An arginine on a β-strand, with an isoleucine and a proline nearby, marks this site on a class I SAM-dependent methyltransferase from Saccharothrix. The binder is a nanobody, numbered sequentially along its chain. The structures are modelled and all changes in binding are computed, with nothing measured in the lab.

Target sequence: MGPWAWAAVALAASCFAMPVYLGAPYLPTLSRHREELLDLSGIERGQTVVDLGCGDGRFLRAAAARGVRGIGYEVNPVLWAVSKAVLWSRRDLVSVRFGDYRRHPLPEADLVYVFLRQERMAELAAKVAAEARGPVRLLSYCFTVPDRTACRSLPYAHLYCFGAERGHGHA

Starting nanobody: QVQLVESGGGLVQVGGSLRLSCVVSGSVRDLFWMGWYRQAPGKRREMVADINDDGGASYAGSVKGRFTISRDNAKKTSYLQMNNVKPEDTGVYYCRLDSDRTYWGQGTQVTVSS

Structure prediction before any mutation:
Amino acid sequence: MGPWAWAAVALAASCFAMPVYLGAPYLPTLSRHREELLDLSGIERGQTVVDLGCGDGRFLRAAAARGVRGIGYEVNPVLWAVSKAVLWSRRDLVSVRFGDYRRHPLPEADLVYVFLRQERMAELAAKVAAEARGPVRLLSYCFTVPDRTACRSLPYAHLYCFGAERGHGHA
Amino acid sequence: QVQLVESGGGLVQVGGSLRLSCVVSGSVRDLFWMGWYRQAPGKRREMVADINDDGGASYAGSVKGRFTISRDNAKKTSYLQMNNVKPEDTGVYYCRLDSDRTYWGQGTQVTVSS
């Protein structure tokens, strides 16, 4: 078995191991819940949503169908590739970055959407609070932010409001 | 300090072409959306075109098919190619950058003469 054969094996193993090591298990948002999440969020046409760990991109696709601009982060290269395919028809409104959202400043956005593990929620809320330059909402599917009161909720989703929510006031 | 510098504005005859450029100077980590807006006298500033970091572009209905937005990420520059210009295209054109926050340029005048 030649040196290049071992290099190929190592590359293949890394491609399979990296998604498990770096990312959360893939759990898609239910289709019915995606519309209810968008309604809960109050997101409007022309606004921007950031999906941290966007998975297959279906939440961003649902947002794009309402005219909402989207930015996704996905660390799993397979899910990233799937999301690019799912979002192909909406690429005028949505882009997805391959990478770990924790290593980048948050883009300016009206909404941050997450479906993350409970133990990551406090760190995420701290990141949003530290980096937001104006009003922003954090929408969490399933999981709550410790010691913070949601401004709106469903049984399976919680919306948190950071800063004053103002959609108007420009001259 | 981040600055957006527009260039390429000026006088153009009806049916002619003009290319606007916007260079982002300063330390900006991410350039998510770059775009062009315009404002005619007595009217609200309106979106003309924008382009995301994947190259996906959107256009106002009034300019679709005539204007093309593009970007060069290495040069941190966006371009607006204006073809077949009309008198209603007259106005001040503003560059916009969406990053960790929204930045605007000072504006460049475009005047379409008959």

That arginine is the target's Arg97, and its neighbours are Ile71 and Pro107. Each candidate carries one mutation and is compared with the parent, the best design up to that point.

## Candidate 1: D53R

What happens when D53R reverses a charge in the nanobody's CDR2?

Prediction: The candidate is expected to be a much weaker binder, and the model cannot place it reliably. Asp53 forms a salt bridge with the target's Arg97 and a hydrogen bond with its Ser95. Arginine would set one positive charge against another, a likely cause of the loss.

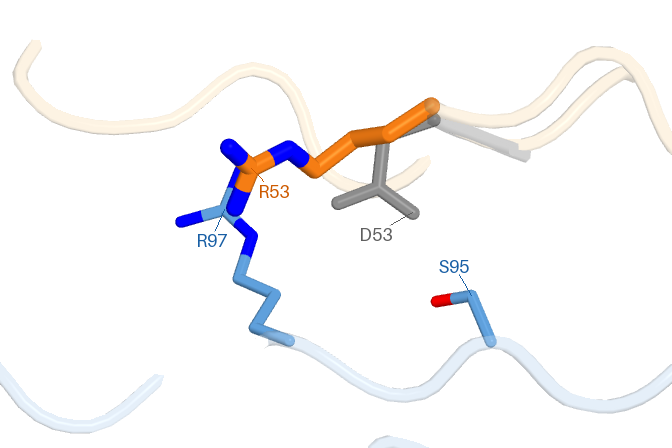
D53R near Ser95 and Arg97, with the variant laid onto the parent's pose, the old side chain gray, the new one orange and target residues blue. These views use one predicted model apiece and draw its polar contacts as dashes; some don't hold up in repeat predictions, and the text doesn't count them.

## Candidate 2: D98I

How does D98I, a hydrophobic replacement for an acid in CDR3, fare?

Prediction: It comes out ahead in the prediction. Asp98's salt bridge with the target's Arg69 is gone, and Ile98 only grazes Thr48, Arg69 and Glu108 of the target. However, the nanobody's Asp50 now pairs with Arg69 and its Phe32 gains the target's Tyr73, although its Ser58 loses a hydrogen bond to the target's Asp92 backbone. Arg69 may be better served by its new partner. D98I is carried forward.

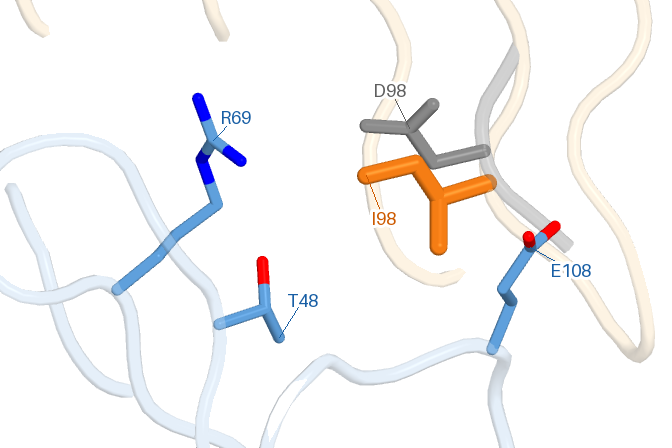
D98I with the target's Thr48, Arg69 and Glu108.

## Candidate 3: G56Y

What does an aromatic ring in CDR2, introduced by G56Y, do?

Prediction: It is predicted to destabilize the complex. Gly56 lightly brushes the target's loop residues Arg91 and Asp92, and tyrosine rests against both. Meanwhile the nanobody's Asp30, Phe32 and Asp54 lose their packing against the target's Arg97, Tyr73 and Ser95, respectively. The local gain seems to cost fit elsewhere.

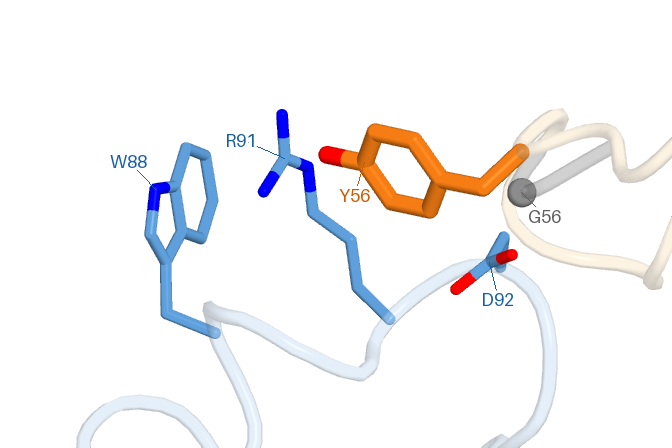
G56Y with the target's Trp88, Arg91 and Asp92.

## Candidate 4: D50S

What follows when D50S puts a small, neutral side chain in CDR2?

Prediction: The candidate falls far behind in the prediction, with no dependable binding pose. Asp50 supplies the parent's salt bridge to the target's Arg69, which serine cannot form. With Asp98 already replaced, that arginine is probably left without a countercharge.

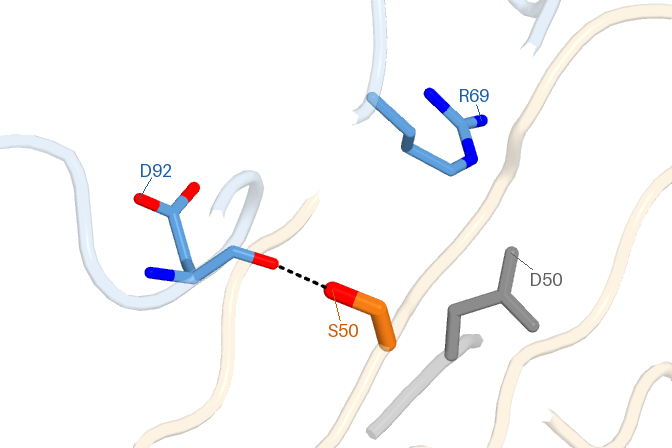
D50S with the target's Arg69 and Asp92.

## Candidate 5: W33R

How does W33R, which trades a CDR1 ring for a positive charge, affect the complex?

Prediction: It is predicted to destabilize the complex severely. Trp33 lies against the target's Arg69, Ile71 and Leu93. Arg33 keeps only Ile71 of these and hydrogen-bonds to the target's Ser95 as the nanobody shifts. The nanobody's Met47, Ser99 and Arg101 find new contacts, while its Arg29, Asp30 and Phe32 lose some packing. A charge probably suits this largely hydrophobic patch beside Arg69 poorly.

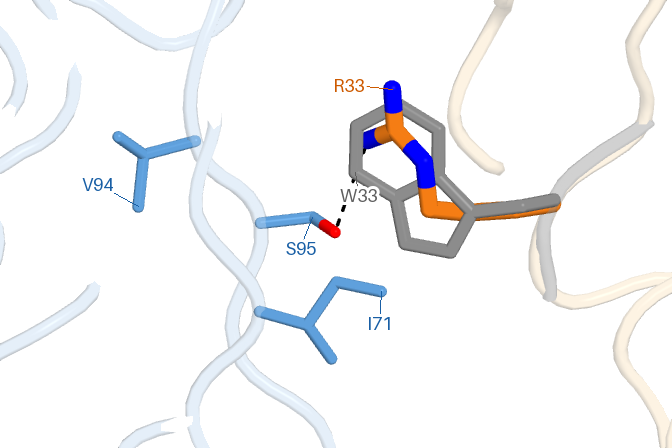
W33R with the target's Ile71, Val94 and Ser95, showing the old binder laid onto the new pose.

## Candidate 6: F32R

What is the effect of F32R, one position earlier in CDR1?

Prediction: A far weaker binder is expected, and its placement is uncertain. Phe32 nestles among the target's Ile71, Tyr73, Arg97 and Pro107. Arginine likely sacrifices the ring's nonpolar fit and brings a like charge close to Arg97.

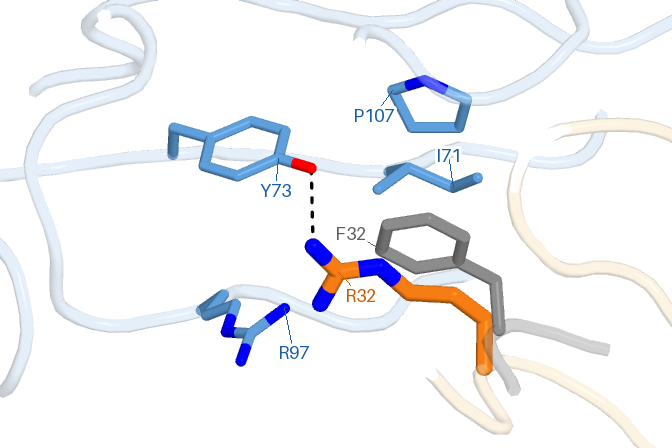
F32R with the target's Ile71, Tyr73, Arg97 and Pro107.

## Candidate 7: G56K

How does a lysine in CDR2, from G56K, compare with the parent?

Prediction: It comes out far behind, and the model settles on no trustworthy pose. Gly56 sits at the edge of the target's Arg91 and Asp92. Lysine could in principle pair with the aspartate, but it may instead crowd the loop or be repelled by the arginine.

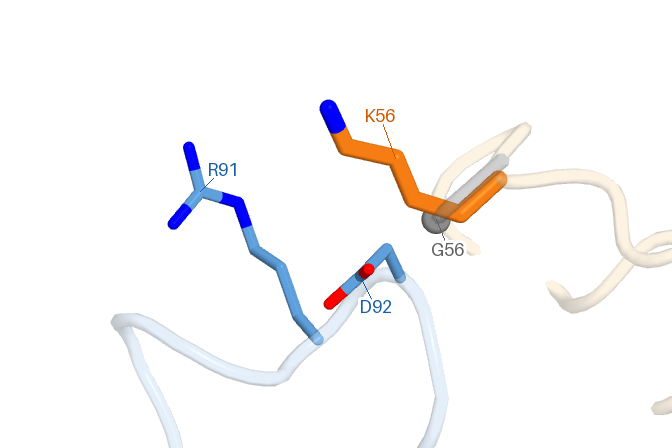
G56K with the target's Arg91 and Asp92.

## Candidate 8: R29K

What does R29K, an exchange of basic residues in CDR1, change?

Prediction: The candidate is expected to be a weaker binder. Arg29 hydrogen-bonds to the backbone of the target's Arg103 and leans on its Pro105, whereas lysine keeps only a faint contact with Pro105. Since the charge is unchanged, arginine's reach and flat guanidinium group are probably what count.

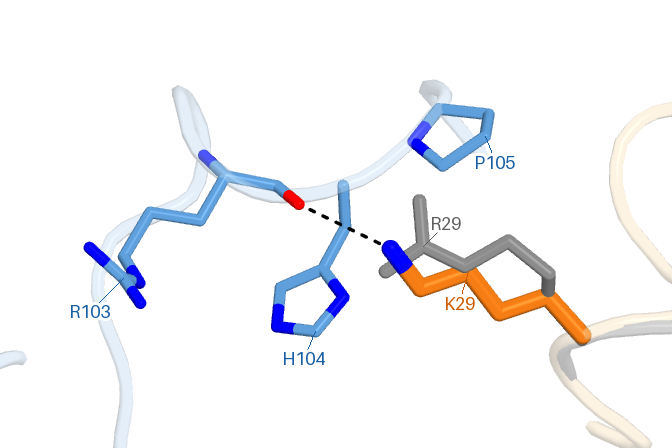
R29K with the target's Arg103, His104 and Pro105.

## Candidate 9: G56P

What happens when G56P stiffens the CDR2 backbone?

Prediction: It comes out behind in the prediction. Proline presses on the target's Arg91, which glycine only skims. The nanobody's Asp30 gains a hydrogen bond to the target's His104, and its Trp33 and Asn52 reach the target's Val94. Yet Asp30 and Asp54 stop packing against the target's Arg97 and Ser95, as they did with tyrosine. The loop may need glycine's conformational freedom.

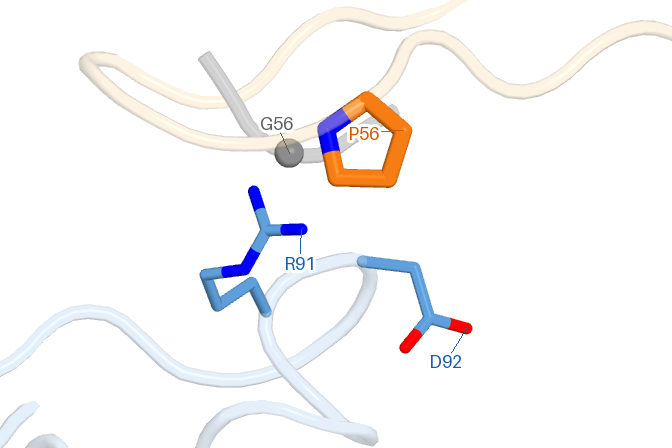
G56P with the target's Arg91 and Asp92.

## Candidate 10: D54E

How does D54E, which lengthens a CDR2 acid by one carbon, perform?

Prediction: It is predicted to stabilize the complex. Like aspartate, Glu54 forms a salt bridge with the target's helical Lys84 and packs against its Ser95. It also hydrogen-bonds to the backbone of the target's Val96, so the extra reach plausibly explains the gain. D54E joins D98I in the parent.

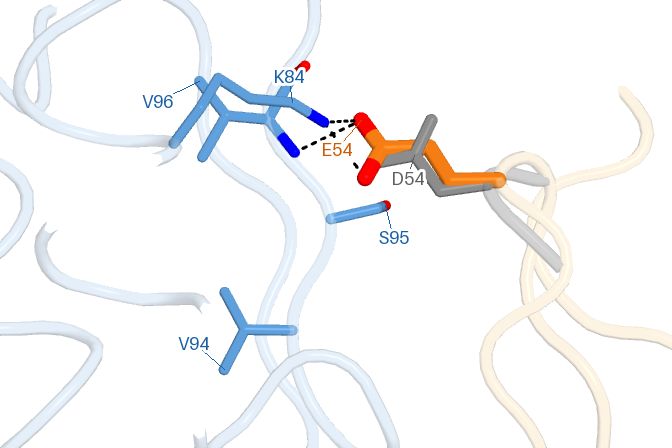
D54E with the target's Lys84, Val94, Ser95 and Val96.

## Candidate 11: R101V

What comes of removing a positive charge from CDR3 with R101V?

Prediction: A weaker binder is expected. Arg101 lies against the target's Arg133 despite their like charges, and valine keeps contact while removing the apparent repulsion. The contacts do not explain the decline.

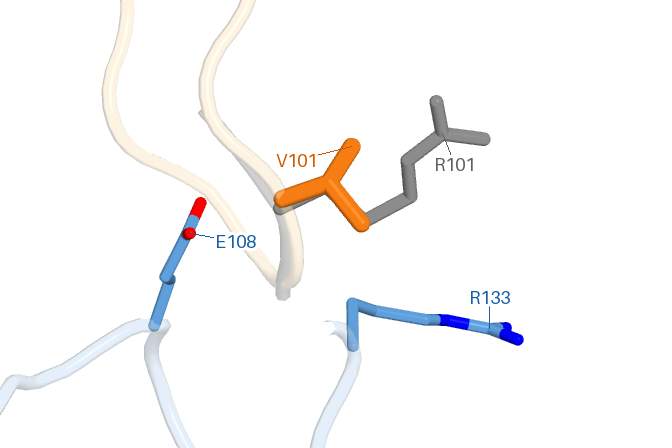
R101V with the target's Glu108 and Arg133.

## Candidate 12: G56L

How does the aliphatic side chain of G56L fare in CDR2?

Prediction: The candidate is expected to be a much weaker binder, with no reliable pose. Tyrosine, lysine, proline and leucine all trail glycine beside the target's Arg91 and Asp92. The losses do not follow size, which suggests that glycine matters for backbone shape as well as clearance.

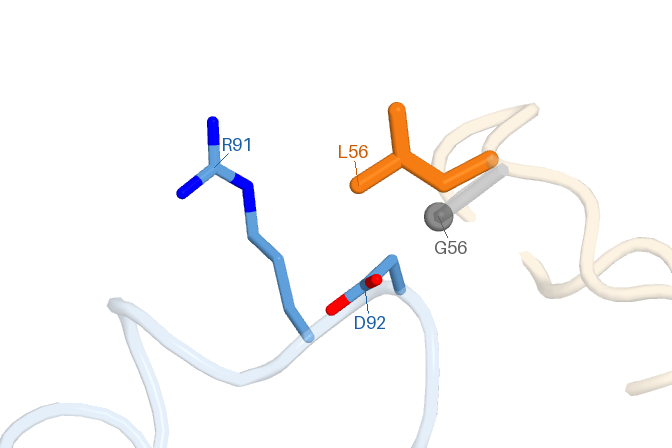
G56L with the target's Arg91 and Asp92.

## Candidate 13: N52P

What does N52P do to CDR2's fit?

Prediction: It is predicted to destabilize the complex greatly, leaving the pose in doubt. Asn52 hydrogen-bonds to the backbone of the target's Arg91. Proline has no hydrogen-bond donor and may also distort the loop that carries Asp53 and Glu54.

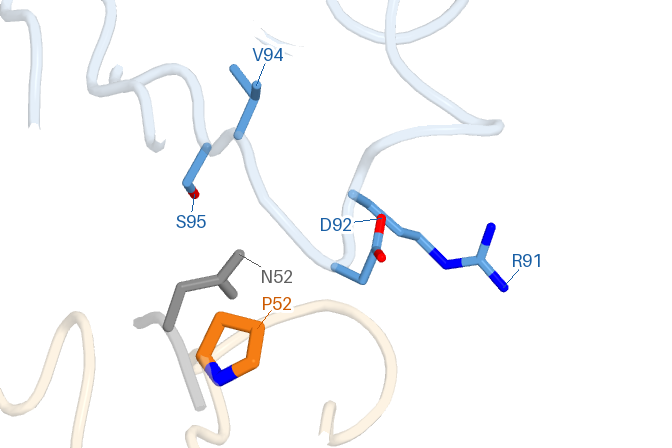
N52P with the target's Arg91, Asp92, Val94 and Ser95.

## Candidate 14: W33F

What is the result of W33F, which gives CDR1 a smaller aromatic ring?

Prediction: The candidate is expected to be a stronger binder. Phe33 covers the target's Arg69, Ile71 and Leu93 just as tryptophan does, so the contacts alone do not account for the gain. The compact, uncharged ring may simply fit more comfortably. W33F is carried forward.

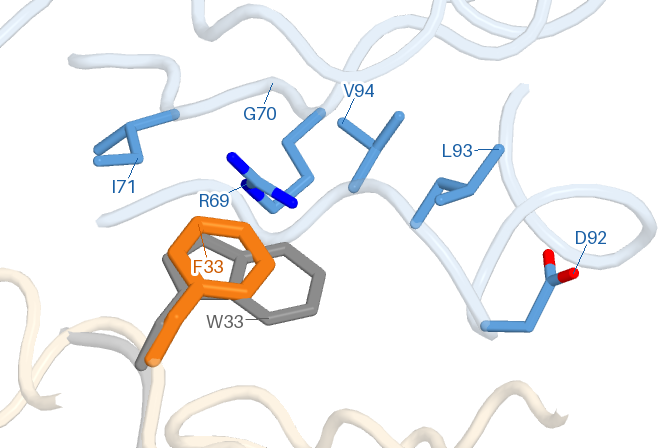
W33F with the target's Arg69, Gly70, Ile71, Asp92, Leu93 and Val94.

## Candidate 15: I98V

How does trimming one carbon from a CDR3 side chain with I98V turn out?

Prediction: It comes out behind in the prediction. In this parent Ile98 packs against the target's Arg69, while valine merely brushes its Glu108. The nanobody's Tyr37 and Asp50 add contacts with Arg69, but its Phe33 loses the target's Leu93. Isoleucine's extra length probably helps seat this region.

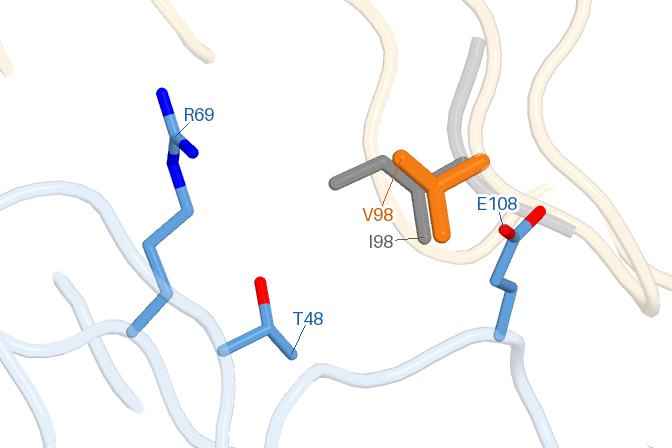
I98V with the target's Thr48, Arg69 and Glu108.

## Candidate 16: E54L

What happens when E54L replaces a CDR2 acid with a nonpolar residue of similar size?

Prediction: The candidate lands far behind in the prediction. Leucine still rests on the target's Ser95 but loses both the salt bridge to Lys84 and the hydrogen bond to the Val96 backbone. Packing alone appears unable to replace the carboxylate.

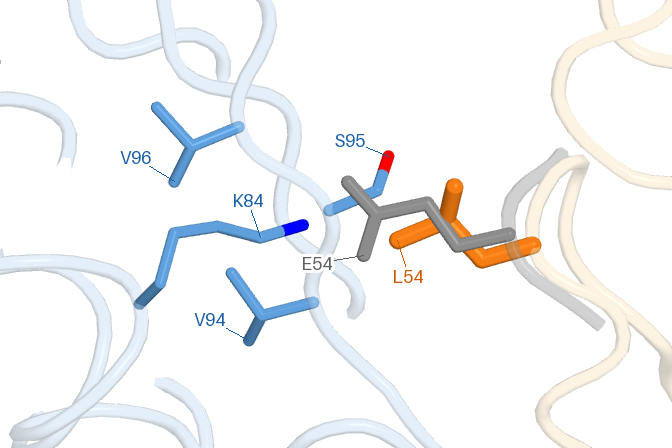
E54L with the target's Lys84, Val94, Ser95 and Val96.

## What the target wants

The best design is W33F+D54E+D98I. It is expected to be a much stronger binder than the starting nanobody, and its interface is modelled with confidence.

Final sequence: QVQLVESGGGLVQVGGSLRLSCVVSGSVRDLFFMGWYRQAPGKRREMVADINDEGGASYAGSVKGRFTISRDNAKKTSYLQMNNVKPEDTGVYYCRLISDRTYWGQGTQVTVSS

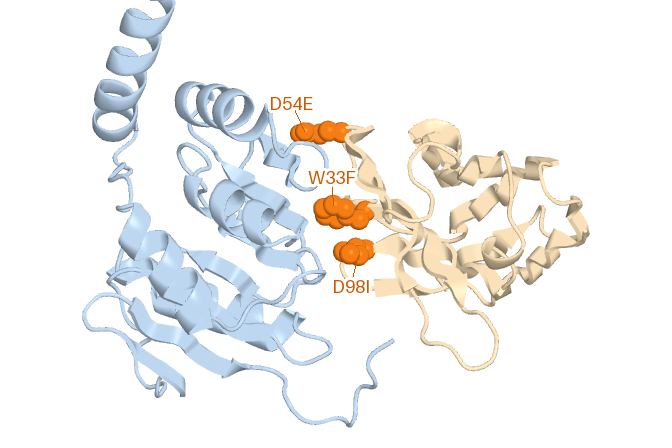
The whole final complex, with the target pale blue, the binder pale orange and the side chains that differ from the start as orange spheres.

The predictions favor acids facing the target's basic residues: Asp50 for Arg69, Asp53 for Arg97, and the longer Glu54 for Lys84 and the Val96 backbone. The nanobody's Asp30 also pairs with Arg97, though no candidate tests it. Among these charges, the predictions favor phenylalanine at nanobody positions 32 and 33, covering the target's Ile71, Pro107 and Leu93, and isoleucine at 98 against Arg69.

They also favor keeping the nanobody's Asn52 for its hydrogen bond to the target's backbone, Gly56 beside the Arg91 loop, and arginines at 29 and 101. The changes they disfavor most are positive charges at 32, 33, 53 or 56, loss of the acid at 50 or 54, proline at 52 and leucine at 56.